Substitutions in a nanobody directed at a streptococcal ATPase

Target, a Streptococcus ATPase or one domain of it: MKTLQEIKKDLSALKEQNFVDIAHCQSEIEKSDTKIAVARQKLLKAQEDVDAKAYNEAKDELWTAQNTKEMLVEQLNKLTQEPLMPINEYRQLVKEVHEQHKKTQRGFFTEAKSVLPKLENIREKARAEYEDCSEVLKILKVIISKDREEYTKTEIGHVDSDLLNMEPHTDKYFPLTFDRIKEIMHQGVSL

Starting binder, a nanobody (VHH): QVQLQESGGGLVQAGGSLRLSCAASGRTDSIYFMGWFRQAPGTEREFVAAIDWSDGTTYYADSVKGRFTISIDKAKNTVYLQMNSLKPEDTAVYYCAALARTLSGNLYVYWGQGTQVTVSS

Predicted starting complex, target first:
């Protein structure tokens, strides 16, 4: 079974060859038009000169160039109109592309599932530490300082929000970032 | 329906470099490929390089691989051919070509007028 990159390379080669073939065929048609024009001039000249040999040669030249052009036009029609791949081969290739995509996506999903428990463990550790920090701050406020107002102030007497509120800073820790990551992944993991 | 204007040809010594440009106008949204062909006196017109207009994939004739580079500026509808390490055998008229759809839906290659490249010994 070919990889997606091998399939892409093969398709790119078909596209390039089709371009080159069309360009070449059109160039050959232009050459035939030139040969037709030249042969017609030779025919006229031979008629003026009453030169039967030159006349017959020009007539054959014209006939050959006209027939060549007719064949090239038919070839050009085939190159521009016909599919580059038979329909059965096309259908099989499309099926293979879809199968390769499914296989790759299942691999990514499996990888994501193997990582998710580690992230959950980190989240639980962060939550437990927050709860421990909150408990310690409550002991300091209630038991150690006895809720005395002066313990909520700086050395110069200003109220300090860290000393007054005694609550952990929620933005200091990974759990908010993790919750956002888990929310984004939920659609791919919670099957 | 597509018009091509070439520029950048000229005389250069062997081993030198030259950059050709081809600006497309008209129905440029119908273009699939752009590329370059060349023709020396008494020879067949031969493929040099092409670029897929949609994804930028490049193609080269074996005789120019490693020496020539084709590139595109879609904003200017222009294709470039950077020709390095030029040889006398590269002397030819260089034609820009574009594969596009006509109004009737047929594929057609449009040609530029050609630009002369001459590489002296």
């Amino acid at each position: 079974m070919k990889t997606l990159q091998e399939i892409k390379k093969d398709l790119s080669a078909l596209k390039e060859q089709n371009f080159v073939d069309i360009a070449h065929c059109q160039s050959e048609i232009e050459k035939s038009d030139t040969k037709i024009a030249v042969a017609r001039q030779k025919l006229l000249k031979a008629q003026e000169d009453v030169d039967a040999k030159a006349y017959n040669e020009a007539k054959d030249e014209l006939w050959t160039a006209q027939n060549t052009k007719e064949m090239l036009v038919e070839q050009l029609n085939k190159l521009t109109q016909e599919p580059l791949m038979p329909i059965n081969e096309y259908r099989q290739l499309v099926k293979e592309v879809h199968e390769q995509h499914k296989k790759t996506q299942r691999g990514f999903f499996t990888e994501a599932k193997s990582v998710l428990p580690k992230l959950e463990n980190i989240r639980e550790k962060a939550r437990a530490e927050y709860e421990d920090c909150s408990e310690v701050l409550k002991i300091l406020k209630v038991i150690i300082s006895k809720d005395r107002e002066e313990y909520t102030k700086t050395e110069i007497g200003h109220v300090d929000s860290d000393l007054l509120n005694m609550e952990p800073h929620t933005d200091k820790y990974f759990p908010l970032t993790f919750d956002r990551i888990k929310e984004i992944m939920h659609q791919g993991v919670s099957l | 329906q597509v018009q091509l204007q070439e520029s950048g040809g000229g005389l250069v010594q062997a081993g030198g470099s030259l950059r050709l440009s081809c600006a497309a106008s008209g129905r440029t949204d119908s273009i699939y490929f752009m590329g370059w062909f060349r023709q020396a006196p008494g020879t067949e017109r031969e493929f040099v390089a092409a670029i897929d207009w949609s994804d930028g994939t490049t193609y080269y004739a074996d005789s120019v691989k490693g020496r020539f580079t084709i590139s595109i500026d879609k904003a200017k509808n222009t294709v470039y051919l950077q020709m390095n390490s030029l040889k006398p055998e590269d002397t030819a008229v260089y034609y820009c070509a574009a594969l596009a759809r006509t109004l009737s839906g047929n594929l057609y290659v449009y040609w530029g007028q050609g630009t002369q490249v001459t590489v002296s010994s």

All structures and binding effects reported here were computed, and none was measured. Numbering is sequential along each chain and follows no antibody scheme.

The target site was helical, with hydrophobic Phe19, Val20, Ile22 and Ala23 flanked by polar residues including Ser12, Lys15, Glu16, Gln26 and Gln81. The nanobody met it with framework residues and all three binding loops (CDR1 to CDR3). Each variant was built from and compared with the working design, the best so far, whose sequence was kept unless a variant improved on it.

(1) With Gly35Phe and Asp55Ser, predicted affinity fell sharply. Gly35 in CDR1 had only grazed target Phe19, as Asp55 in CDR2 had target Lys15. The variant could not be placed reliably on the target. A phenyl ring replacing glycine may have crowded the space beside Phe19, although the two substitutions were not separated.

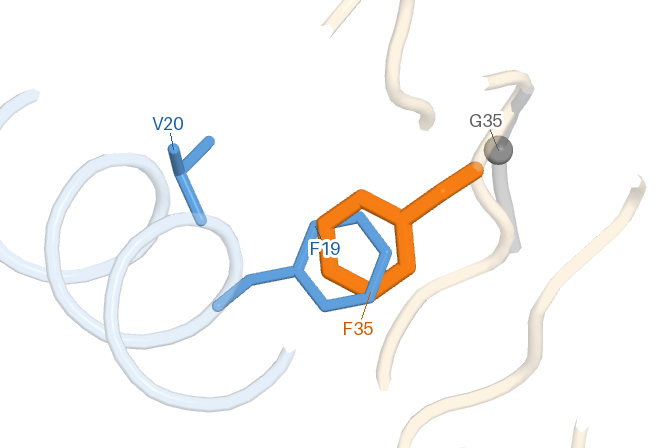
Gly35Phe laid onto the earlier design's pose near target Phe19 and Val20, with the old residue gray, the new one orange and the target's residues blue. Dashes in these pictures mark polar contacts in a single prediction; the text follows the consensus of the predictions, so the two can differ.

(2) Met34Ile and Tyr108Phe made predicted binding little different, and neither was kept. Position 34 in CDR1 had no stable target contact with either side chain. In CDR3, Phe108 lay against target Gln26 as the tyrosine had, suggesting that the hydroxyl contributed little.

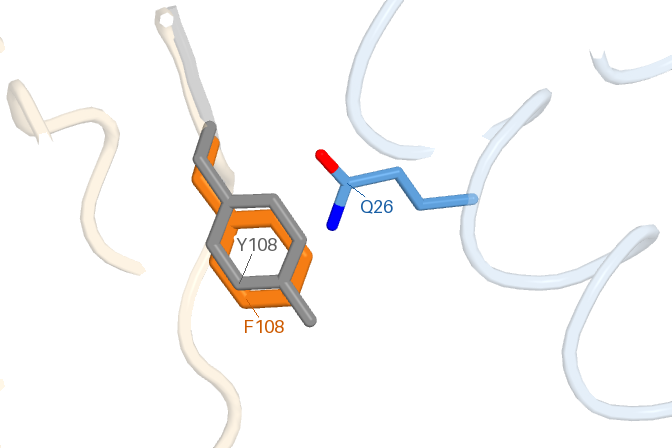
Tyr108Phe beside target Gln26.

(3) The Leu99Pro, Leu107Phe, Val109Ile variant was predicted to bind far less tightly than the working design. In CDR3, Leu99 had contacted target Phe19 and Leu107 target Thr80. Val109 had covered target Phe19, Ile22 and Ala23 while its backbone hydrogen-bonded to target Gln26. No dependable pose emerged. Proline may have distorted the loop, or the larger side chains may have fitted poorly.

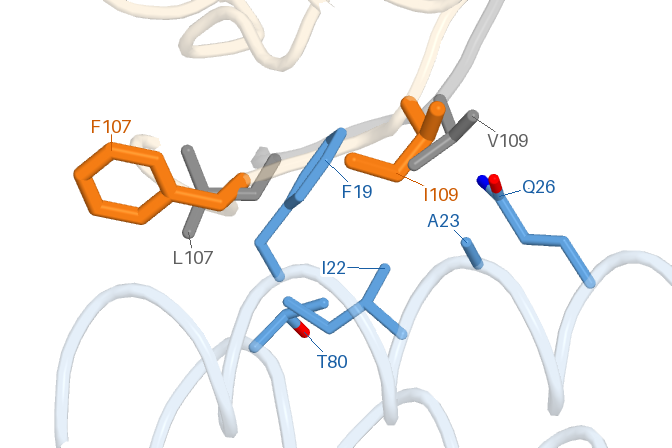
Val109Ile and Leu107Phe with target Phe19, Ile22, Ala23, Gln26 and Thr80.

(4) Phe33Leu, Ser104Gly and Asn106Gly were together predicted to be favorable for binding, and this variant became the working design. In CDR1, Leu33 kept the phenylalanine's contacts with target Lys15 and Phe19 but not Glu16. In CDR3, Gly106 gave up a hydrogen bond to target Gln81, and position 104 still had no lasting contact. Binder Ala97 now reached target Phe19, while binder Glu44 lost its salt bridge to target Lys31. A smaller side chain and a more flexible loop may have let the binder settle around Phe19, but no single substitution could be credited.

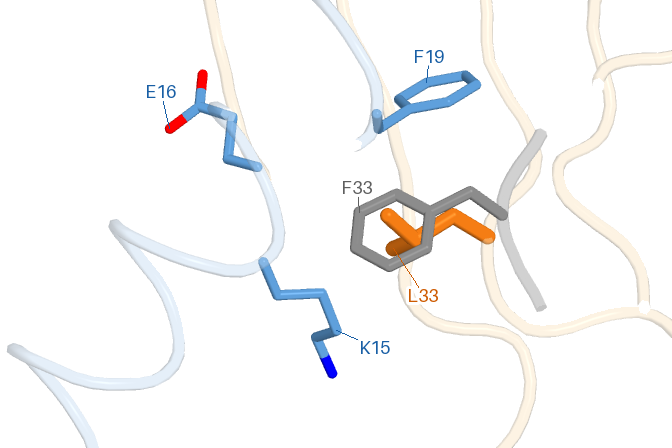
Phe33Leu with target Lys15, Glu16 and Phe19.

(5) With Leu33Tyr and Tyr59Phe, modelled affinity dropped steeply. Tyr33 added target Glu16 to the leucine's contacts, but Phe59 in CDR2 lost target Ser12 and retained only Glu16. A salt bridge that binder Asp55 made with target Lys8 in the working design also disappeared. The bulkier ring at 33 may have displaced neighboring CDR2.

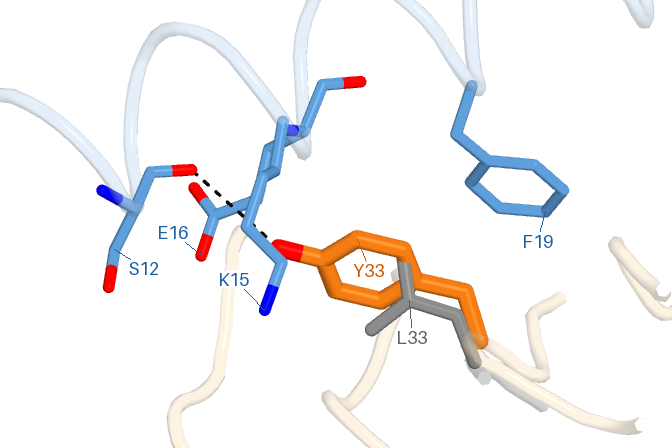
Leu33Tyr with target Ser12, Lys15, Glu16 and Phe19.

(6) Tyr59Phe and Tyr108Phe left predicted binding essentially unchanged and were not adopted. Phe59 preserved the contacts with target Ser12 and Glu16, and Phe108 the one with target Gln26. Both hydroxyls therefore seemed dispensable, which pointed to Tyr33 as the likelier liability in variant 5.

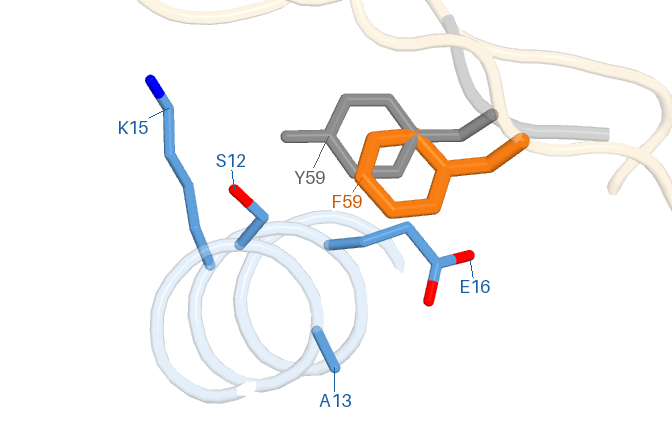
Tyr59Phe with target Ser12, Ala13, Lys15 and Glu16.

(7) The Leu33Gln, Val109Leu variant was computed to bind much less tightly than the working design. Gln33 touched target Phe19 but no longer Lys15, whereas Leu109 reproduced the valine's contacts, including the backbone hydrogen bond. Binder Ala97 lost target Phe19, although binder Leu99 gained target Ile22 and the salt bridge from binder Glu44 to target Lys31 returned. These shifts did not readily explain so large a loss. A polar amide against Phe19 or extra bulk at 109 could have contributed.

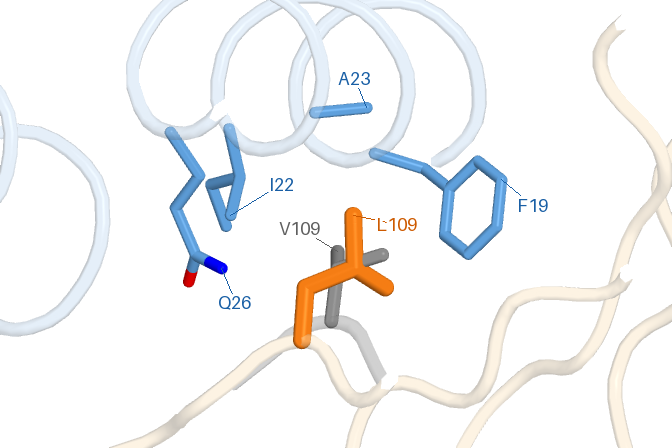
Val109Leu with target Phe19, Ile22, Ala23 and Gln26.

(8) Leu33Thr, Asp52Asn and Tyr59Phe were, as a set, roughly neutral for predicted binding and were not carried forward. Thr33 retained only target Phe19. In CDR2, uncharged Asn52 rested against target Lys15 without the aspartate's salt bridge, and Phe59 added target Ala13 to Ser12 and Glu16. Binder Tyr32 gained a backbone hydrogen bond to target Lys15, and framework Phe47 reached target Glu16. These gains may have offset the lost charge pair.

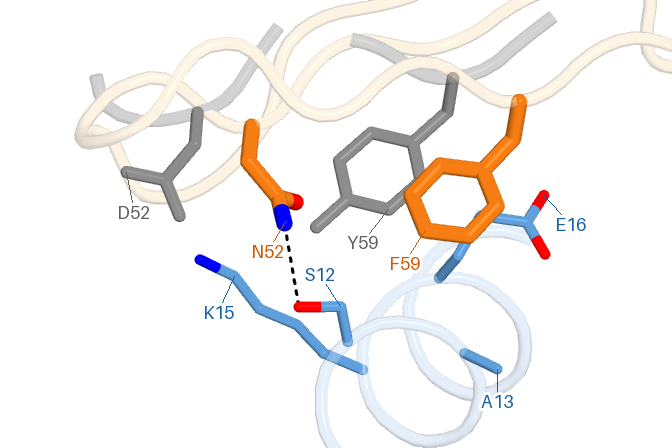
Tyr59Phe and Asp52Asn with target Ser12, Ala13, Lys15 and Glu16.

(9) With Leu33Phe and Gly106Asn, which restored two starting residues, predicted affinity fell. Phe33 contacted target Lys15 and Phe19 as the leucine had, Asn106 recovered its hydrogen bond to target Gln81, and binder Leu99 reached target Ile22. However, binder Asp55 lost its salt bridge to target Lys8, and binder Ala97 lost target Phe19. Because Gly104 remained, the result suggested that Leu33, Gly106 or both had contributed to the gain in variant 4.

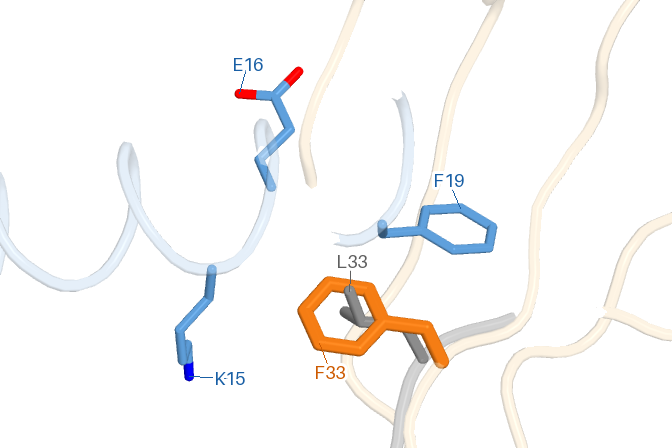
Leu33Phe with target Lys15, Glu16 and Phe19.

(10) Asp52Glu, Leu99Tyr and Tyr108Leu made predicted binding much weaker. The original residues had paired with target Lys15, contacted target Phe19 and rested on target Gln26, respectively. The variant's position on the target was uncertain. Glutamate kept the charge but lengthened the side chain, tyrosine added bulk beside Phe19, and leucine removed a flat ring. Any of these could have spoiled the fit.

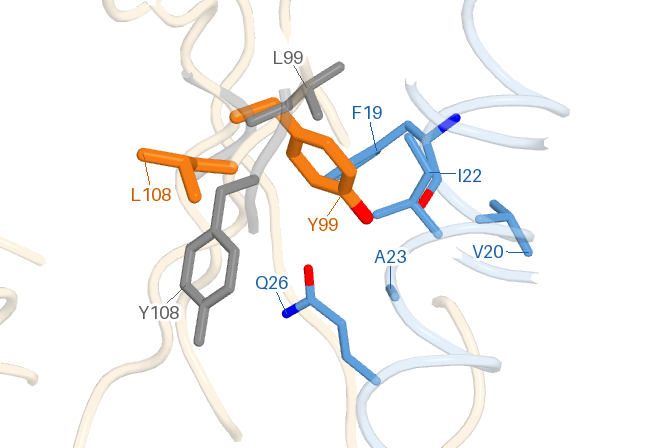
Leu99Tyr and Tyr108Leu laid onto the earlier design's pose, with target Phe19, Val20, Ile22, Ala23 and Gln26.

(11) The Tyr59Met, Gly106Lys, Tyr108Arg variant was expected to bind less tightly than the working design. Met59 kept target Glu16 but lost Ser12, and Arg108 only brushed target Gln26. New contacts from Lys106 to target Gln81 and from binder Phe47 to target Glu16 apparently did not compensate. Flexible chains at 59 and 108 may have covered the helix less well than rings.

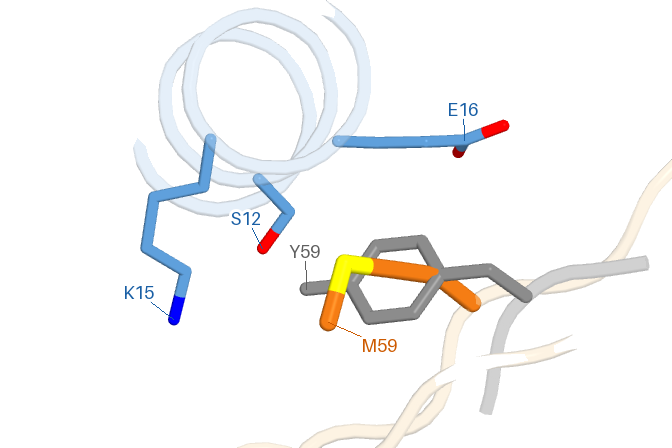
Tyr59Met with target Ser12, Lys15 and Glu16.

(12) Gly106Asn, Leu107Ala and Val109Ala were strongly unfavorable for predicted binding, and no trustworthy complex was obtained. In the working design, Gly106 skimmed target Gln81, Leu107 lay on target Ile22, and Val109 covered target Phe19, Ile22 and Ala23. Asn106 had been compatible with a defined pose in variant 9, so the hydrophobic surface removed by the two alanines was the more probable cause.

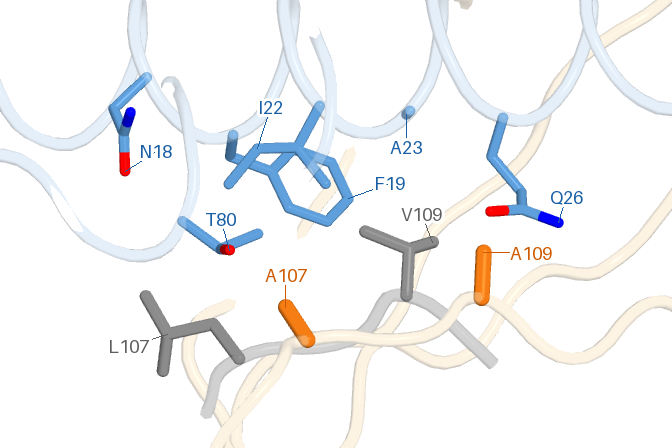
Val109Ala and Leu107Ala with target Asn18, Phe19, Ile22, Ala23, Gln26 and Thr80.

(13) With Asp55Tyr and Leu99Arg, computed affinity declined greatly, and the binding orientation was unresolved. Tyrosine removed the negative charge that had paired with target Lys8. Arginine put a positive charge where leucine had met target Phe19, not far from target Lys15. Either change could plausibly have disrupted the interface.

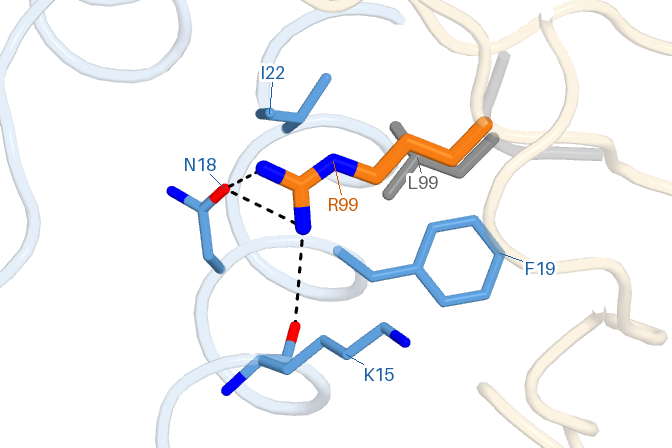
Leu99Arg with target Lys15, Asn18, Phe19 and Ile22.

(14) Asp52Tyr, Gly106Asp and Tyr108Phe made modelled binding far weaker, with no well-supported pose. Phe108 had preserved the contact with target Gln26 in variants 2 and 6, making it an unlikely cause. Asparagine had been accommodated at 52, so the bulk of tyrosine near target Lys15 may have mattered more than the lost salt bridge. Asp106, which added a charge near target Gln81, could also have contributed.

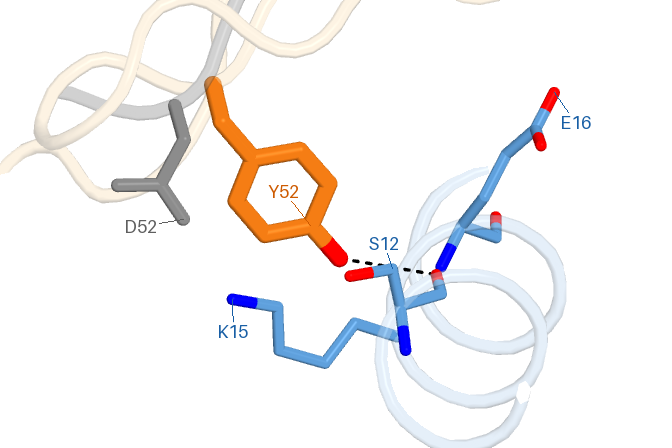
Asp52Tyr with target Ser12, Lys15 and Glu16.

(15) The Asp55Leu, Tyr59Leu, Tyr108Pro variant was predicted to bind far more loosely than the working design, and its placement was unreliable. It lacked the acid that had paired with target Lys8, the ring over target Ser12 and Glu16, and the ring on target Gln26. Proline may also have distorted the backbone where neighboring binder Val109 hydrogen-bonded to Gln26.

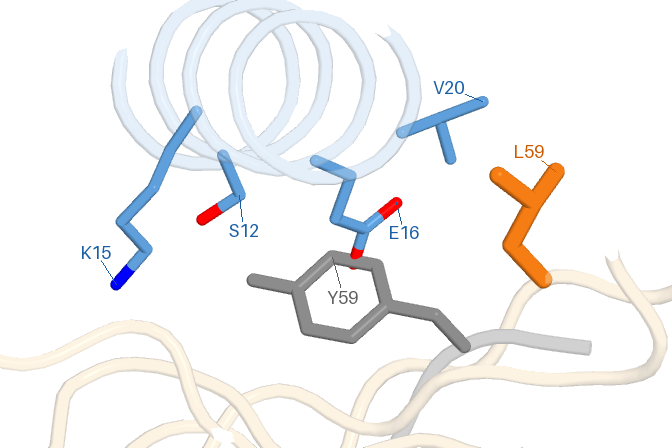
Tyr59Leu with target Ser12, Lys15, Glu16 and Val20.

(16) Tyr32Leu and Met34Ile were predicted to be favorable for binding, and both entered the working design. Neither CDR1 position contacted the target consistently before or after, so contacts did not explain the gain. The two flank binder Leu33 and may have altered how the loop presented it. Met34Ile had been part of a neutral pair in variant 2, which hinted at a role for Leu32, but that was in a different background.

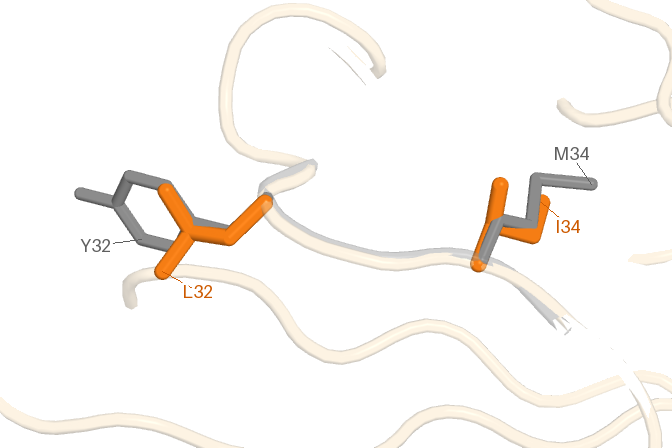
Tyr32Leu and Met34Ile, with no target residue near enough to be drawn.

(17) With Tyr59Asp, Gly106Gln and Val109Tyr, predicted affinity fell heavily, and no credible binding mode was found. Asp59 replaced the ring on target Ser12 and Glu16 with a charge likely to repel the glutamate. Tyr109 may have been too large for the valine's place on target Phe19, Ile22 and Ala23. Gln106 added a side chain where glycine had lightly touched target Thr80 and Gln81. Their individual effects remained unknown.

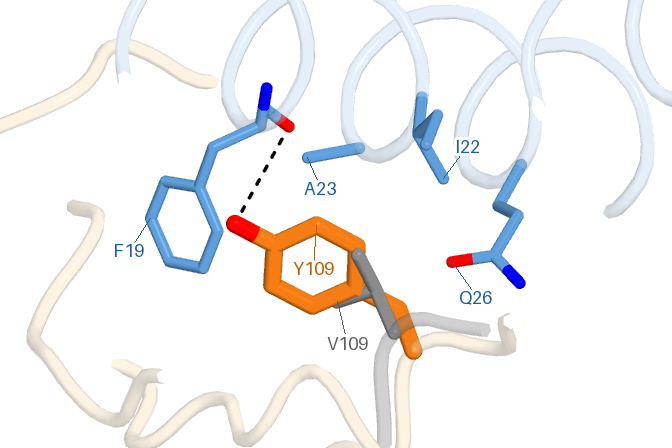
Val109Tyr with target Phe19, Ile22, Ala23 and Gln26.

The best design overall was variant 16, carrying Tyr32Leu, Phe33Leu, Met34Ile, Ser104Gly and Asn106Gly. It was predicted to bind far better than the starting nanobody, through a confidently modelled interface.

Final binder: QVQLQESGGGLVQAGGSLRLSCAASGRTDSILLIGWFRQAPGTEREFVAAIDWSDGTTYYADSVKGRFTISIDKAKNTVYLQMNSLKPEDTAVYYCAALARTLGGGLYVYWGQGTQVTVSS

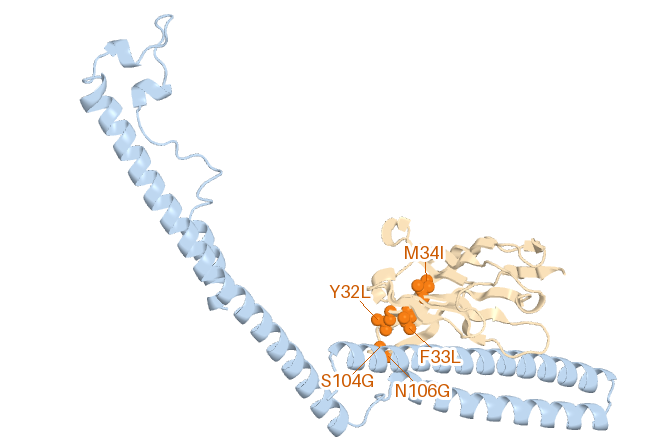
The whole final complex, with the target pale blue, the binder pale orange and the side chains that differ from the start as orange spheres.

The predictions favored a hydrophobic surface fitted closely around target Phe19, formed by binder Leu33, Phe37, Phe47, Ala50, Ala97, Leu99 and Val109. Binder Leu107 and Trp111 extended it over target Ile22 and Ala23, and the Val109 backbone hydrogen-bonded to target Gln26. At the edges, the favored design had aromatic rings at 59 and 108, where phenylalanine served about as well as tyrosine, and short acids at 52 and 55 facing target Lys15 and Lys8. Asparagine at 52 was tolerated in one combination. Framework Arg45 also paired with target Glu30, although its contribution was untested.

Because substitutions were always made in groups, the preferences at single positions were inferences. The predictions favored a compact, largely nonpolar residue at binder position 33, aliphatic neighbors at 32 and 34, and glycines at 104 and 106, even at the cost of a hydrogen bond. They argued against restoring a ring at 33, adding bulk at 35 or 52, removing the acid at 55, removing the rings at 59 and 108, or introducing proline into CDR3. Every variant that replaced Leu99, Leu107 or Val109 was predicted to bind far more weakly, so these residues appeared best retained.